Researcher: The target is a transcriptional repressor from a Clostridiaceae bacterium.

Target sequence: MTDQIKNLKETLQAKNIRLSHQRLKVLEYLAQNKTHPSADEIYSALQKDLPSLSRATVYNTLHMLQEAGLVNVVSIEDSENRYEILTESHGHFQCTSCKKIFDFSLNMKEIESTDLADFEIKERDVYFRGLCPDCCEAGRKTSHK

Starting minibinder: SREERMFAFMNYADGFFDDAYDKYIDNLENEEETKKELRKILLEKKDELFKGMRKYLNKELYEDYKEEYYKMMKLIQ

Predicted complex (target, then binder):
Amino acid sequence: MTDQIKNLKETLQAKNIRLSHQRLKVLEYLAQNKTHPSADEIYSALQKDLPSLSRATVYNTLHMLQEAGLVNVVSIEDSENRYEILTESHGHFQCTSCKKIFDFSLNMKEIESTDLADFEIKERDVYFRGLCPDCCEAGRKTSHK
Amino acid sequence: SREERMFAFMNYADGFFDDAYDKYIDNLENEEETKKELRKILLEKKDELFKGMRKYLNKELYEDYKEEYYKMMKLIQ
Repeated sequence: MTDQIKNLKETLQAKNIRLSHQRLKVLEYLAQNKTHPSADEIYSALQKDLPSLSRATVYNTLHMLQEAGLVNVVSIEDSENRYEILTESHGHFQCTSCKKIFDFSLNMKEIESTDLADFEIKERDVYFRGLCPDCCEAGRKTSHK
Repeated sequence: SREERMFAFMNYADGFFDDAYDKYIDNLENEEETKKELRKILLEKKDELFKGMRKYLNKELYEDYKEEYYKMMKLIQ
């Protein structure tokens, strides 16, 4: 956590991106909350500590961080954009019942097809949808009786 | 493109508000003098800021920055 924030600050400084108080708070929130929050959730959590903060400022800050390569946008079908600190490539699983998003590790480079042999792949996104363990358990209790 | 100009304006507006907020929070030992300086700056910049907001932003973003402007004015009154 602290090392992650330190590394992010160094990256921002190397890119000549000013670390305002409000921008730092958005970044710290994402580092401390691995819940894949939306922009509205970030705004709601921060506005009590940052009395002049607007939704537009949160949105623009997230866009700037995404452009700088520090924040990843997780956009899964039918949902508003969710945000996370950009880390090593990983996949996302969305539970269709509770709507939670779970990260999982995989080797993206091993996902290949000869059908794409002559293509230049610039981005790889892996999304699964289904039931998380808790919702699977709830479904078993409902269906078997 | 229109989207690029919108984000360029948003970066300008956010920079202005960030500078104002940071100046306020960094100078609390001289709070009343700082508030007077910031009020002058915000009032002098208002027409330029709102003109850009009308030119580059949709209605939702315009209202968000309008709200931010007046929240900042209230903070430093």

Modeller: All structures and binding changes here are computed predictions, not experimental observations.

Researcher: The first mutant is N11K. The binder's N11, on helix 1, hydrogen-bonds to target N60.

Modeller: It is strongly disfavored by the calculation, and no reliable complex emerges. Lysine is probably too long to replace that short amide link, and its charge may suit this arginine-bearing surface poorly.

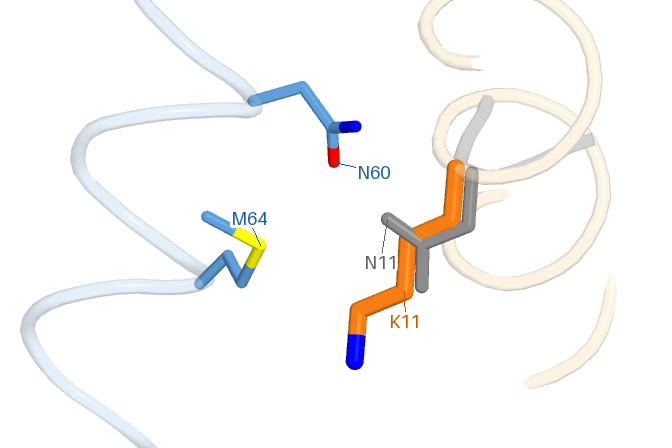
N11K laid onto the earlier pose near N60 and M64, with the old side chain gray, the new one orange and target residues blue. Each close-up shows one of several predicted models, with close polar atoms joined by dashes; the text goes by what most predictions agree on, which may be fewer bonds.

Researcher: What about Y65F? That helix 3 tyrosine rests against target A56.

Modeller: It ranks far worse, with the binder's placement uncertain. Only the hydroxyl is removed, and the packing contact doesn't explain why that should matter so much.

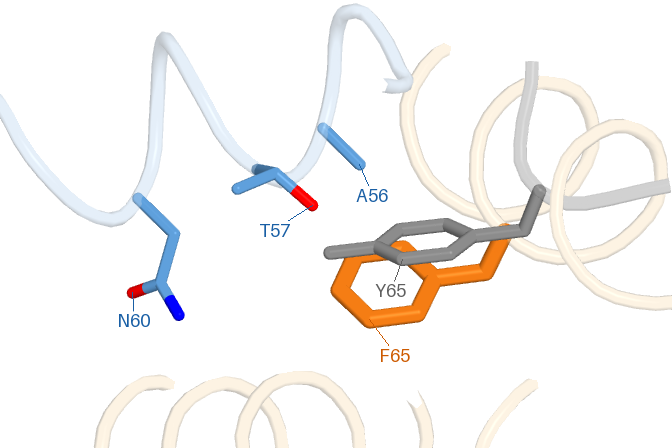
Y65F beside target A56, T57 and N60.

Researcher: Next come D14N and D19E, on helix 1. D14 hydrogen-bonds to target T57 and N60, while D19 forms a salt bridge with target R18.

Modeller: The pair comes out behind in the prediction and has no dependable docking. Neutralizing one acid or lengthening the other could upset those links, but I can't separate the effects.

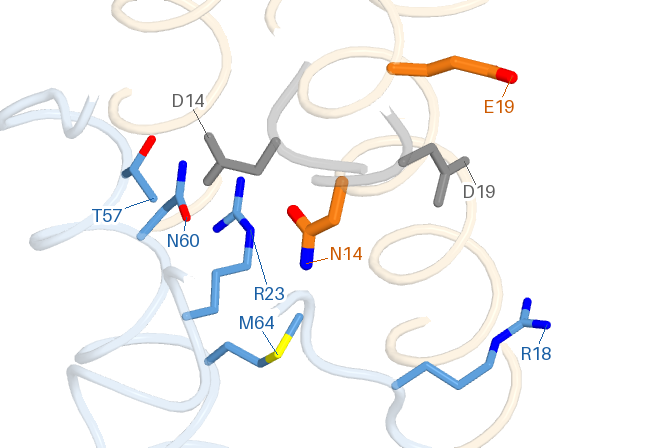
D14N and D19E with target R18, R23, T57 and N60.

Researcher: And M10T with D19T? M10, also on helix 1, lies against target A56 and N60, and D19 pairs with R18.

Modeller: This is a much poorer predicted binder, without a trustworthy pose. Threonine has neither methionine's reach nor aspartate's charge, and it is less comfortable in helices, so either change could be responsible.

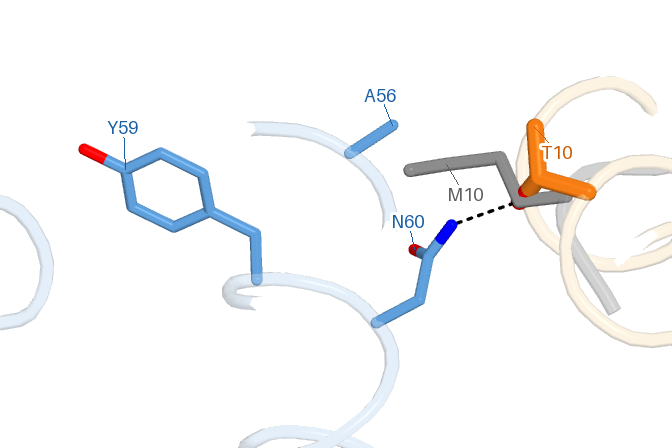
M10T near target A56, Y59 and N60.

Researcher: Take S1G with D18N. The binder's S1 has no lasting target contact. Its D18, on helix 1, forms salt bridges with target R18 and R23 and hydrogen-bonds to S20.

Modeller: This mutant ranks better and becomes the running best, so both changes carry forward. N18 keeps the bond and packing with S20 but loses the salt bridges, and G1 stays uninvolved. Binder D22 now touches S20, while M10 leaves A56. A neutral amide may be easier to bury among the binder's acids, though neither change is isolated.

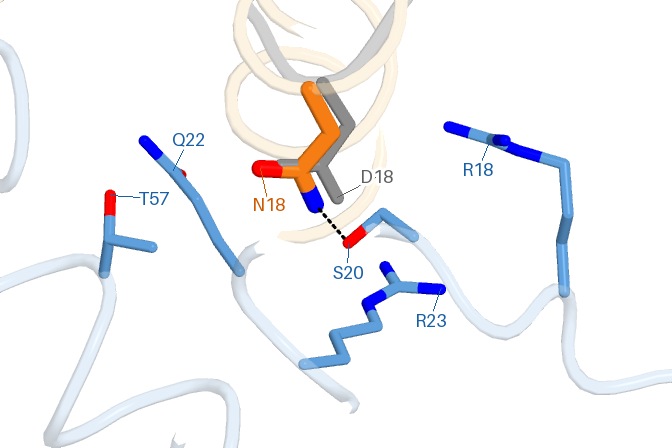
D18N among target R18, S20, Q22 and R23.

Researcher: How about F7R with D64E? F7, on helix 1, lies against target Y59 and H63, and D64, on helix 3, against A56.

Modeller: The calculation heavily disfavors them and can't settle on a complex. Lost aromatic packing or crowding by the longer acid might contribute.

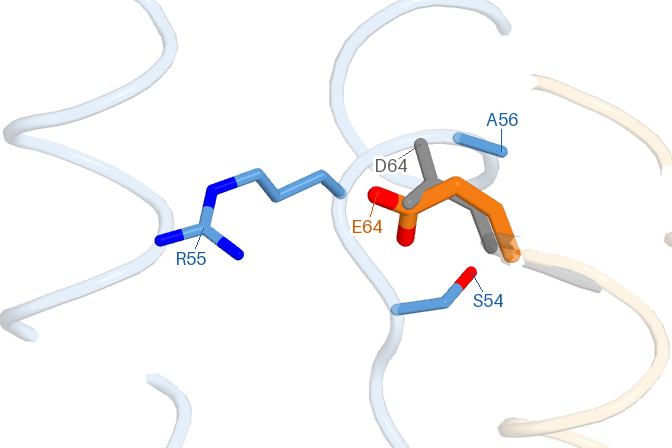
D64E beside target S54, R55 and A56.

Researcher: What does I25V do? That helix 1 isoleucine touches target H21.

Modeller: It ranks about level with the running best, which keeps I25. The shorter valine has no persistent target contact, suggesting that this packing contributes little.

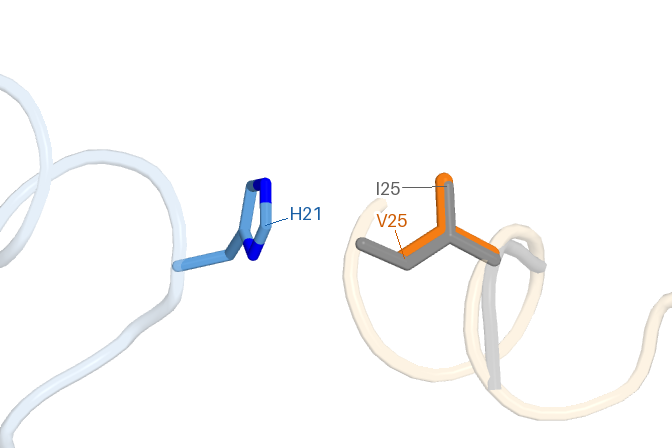
I25V next to target H21.

Researcher: Now Y21A with E68T. The binder's Y21, on helix 1, nestles against target H21, L50 and P51. E68, on helix 3, hydrogen-bonds to S54 and T57.

Modeller: They come out far behind in the prediction, with no credible arrangement of the chains. Alanine gives up a broad aromatic surface, and threonine probably can't reach glutamate's partners. Either loss might suffice.

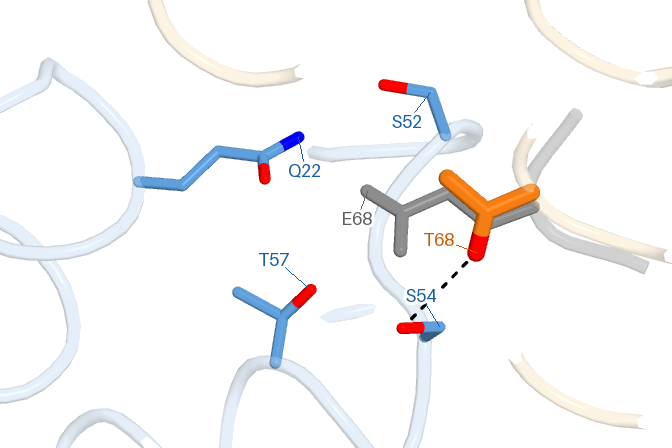
E68T near target S52, S54 and T57.

Researcher: Suppose E68S comes with D22S. E68 has those same bonds. D22, on helix 1, pairs with target R18, touches S20 and hydrogen-bonds to the H21 backbone.

Modeller: That makes a poorer predicted binder. S22 only grazes H21, and S68 bonds to the backbone of target S52 instead. Helix 1 contacts shift too: binder N11 gains a bond to R23, and N18 trades its S20 bond for the H21 backbone. The serines seem unable to replace the acids' reach and charge, though their shares are unclear.

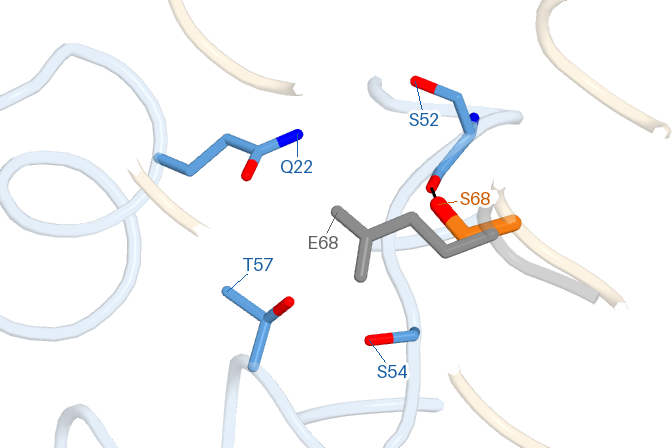
E68S with target S52, S54 and T57.

Researcher: What about F7R alone, replacing the ring against target Y59 and H63?

Modeller: It ranks worse. R7 still touches H63 and bonds to N60, but loses Y59, so an aromatic ring seems to suit this patch better. The earlier pair fell further, implying that D64E adds a cost, at least alongside R7.

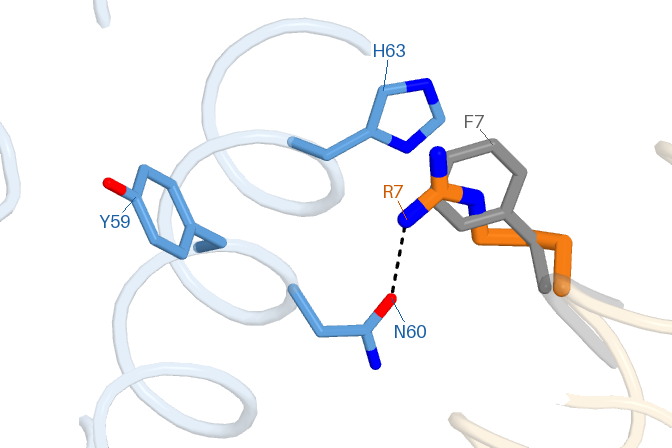
F7R near target Y59, N60 and H63.

Researcher: Then M10F. In the running best, that methionine contacts target N60.

Modeller: It is sharply disfavored by the calculation, leaving the binding geometry unresolved. A rigid ring may not fit where a slender, flexible chain does.

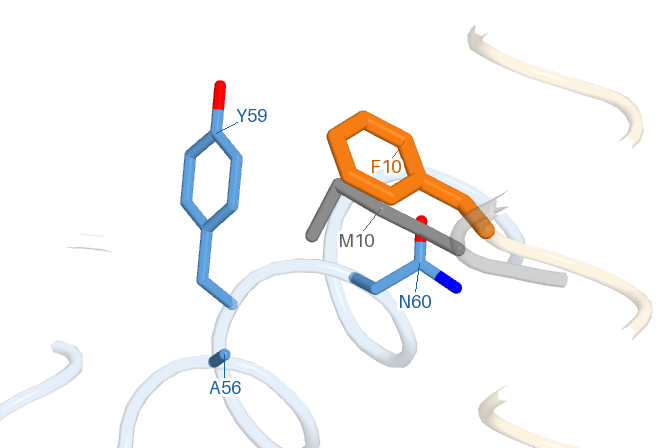
M10F laid onto the earlier pose beside target A56, Y59 and N60.

Researcher: Does D26H matter? That helix 1 aspartate has no consistent target contact.

Modeller: The mutant comes out behind in the prediction. H26 makes no consistent contact either, so the contacts don't explain the drop.

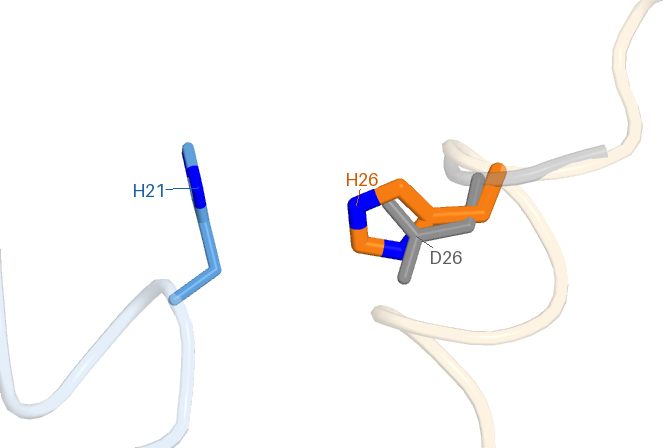
D26H in the vicinity of target H21.

Researcher: Consider I25Y with E68Y. I25 touches target H21, and E68 bonds to S54 and T57.

Modeller: Together they rank much worse, and the complex is poorly defined. The bulky rings may crowd the interface, and the carboxylate at 68 is again missing, but neither change can be singled out.

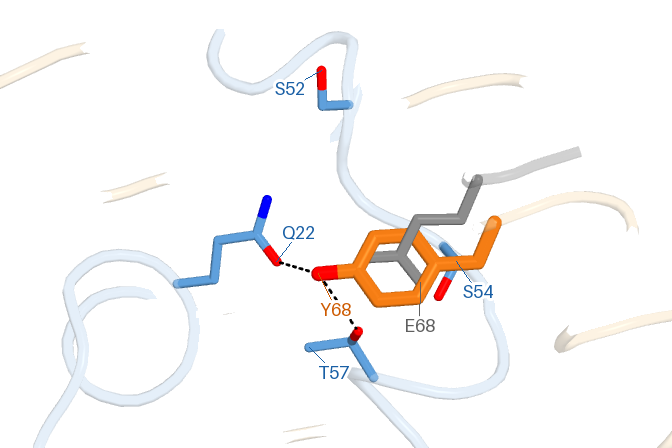
E68Y near target S52, S54 and T57.

Researcher: And D14S? The aspartate hydrogen-bonds to target T57 and N60 and sits against both.

Modeller: This is a better predicted binder, and S14 joins the running best. Serine retains the T57 bond and packing on both residues, giving up the N60 bond. Binder M10 regains A56, and Y21 adds target Q22. A small, uncharged hydroxyl plausibly lets the helix sit more snugly while still satisfying T57.

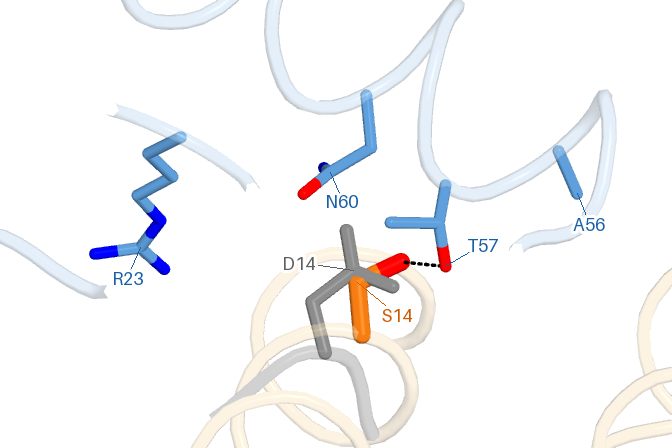
D14S with target A56, T57 and N60.

Researcher: What follows from S14G with D19S? S14 has that bond to target T57, and D19 its salt bridge with R18.

Modeller: The mutant falls far behind in the prediction, with no convincing pose. Both changes remove the group making the link, and glycine may also loosen the helix. Their effects can't be told apart.

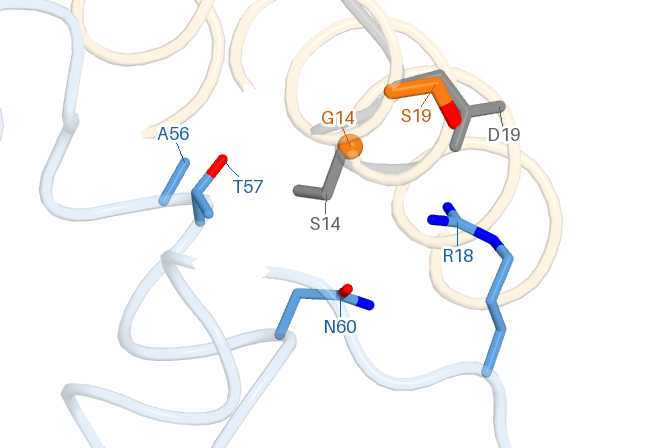
S14G and D19S laid onto the earlier pose near target R18, T57 and N60.

Researcher: Take Y65L with E68D. Y65 rests on target A56, and E68 bonds to S54 and T57.

Modeller: The calculation strongly disfavors this pair. L65 hardly reaches A56. D68 touches S54 but bonds to the R55 backbone in place of glutamate's partners. Binder S14 also loses T57, and Y21 loses L50. The smaller side chains may unsettle both helices, so keeping the charge appears insufficient in this combination.

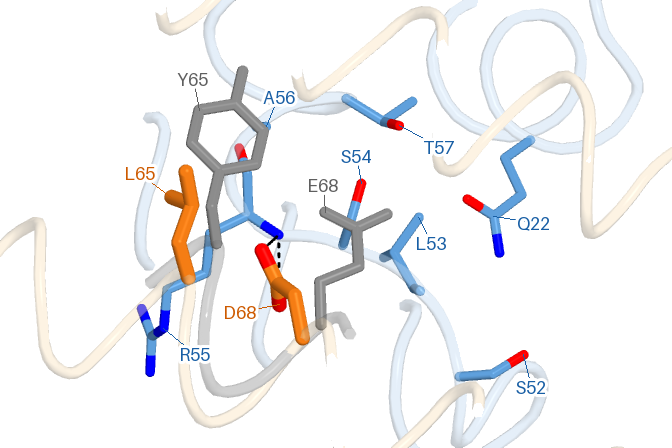
Y65L and E68D with target S54, R55, A56 and T57.

Researcher: Which design is best overall?

Modeller: The one carrying S1G, D18N and D14S. It ranks far better than the start, with a confidently predicted interface.

Final sequence: GREERMFAFMNYASGFFNDAYDKYIDNLENEEETKKELRKILLEKKDELFKGMRKYLNKELYEDYKEEYYKMMKLIQ

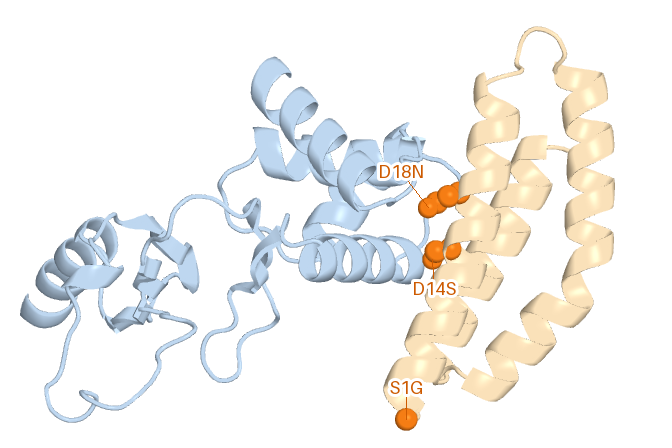
The final complex, with the target pale blue, the binder pale orange and side chains that differ from the start as orange spheres.

Researcher: So what does this target want from a binder?

Modeller: On binder helix 1, the predictions favor aromatic F7 against target H63, flexible M10 against A56 and N60, and the N11 amide bonding to N60. They prefer a small hydroxyl at 14 facing T57 and, judged alongside S1G, a neutral amide at 18 facing S20. The acids D19 and D22 pair with target R18, and Y21 covers target H21, Q22 and L50, though evidence for keeping these comes only from paired changes. Position 25 tolerates valine, while 26 prefers aspartate to histidine and bonds to H21 in the final model.

On helix 3, they favor tyrosine at 65 against A56 and a full-length glutamate at 68 reaching S54 and T57, the latter also judged only in pairs. L61, K71, M72 and L75 contact the target but are untested. The predictions argue against positive charge at 7 or 11, a ring at 10, removing the hydroxyl at 65, and combinations that replace the acids at 19, 22, 64 or 68.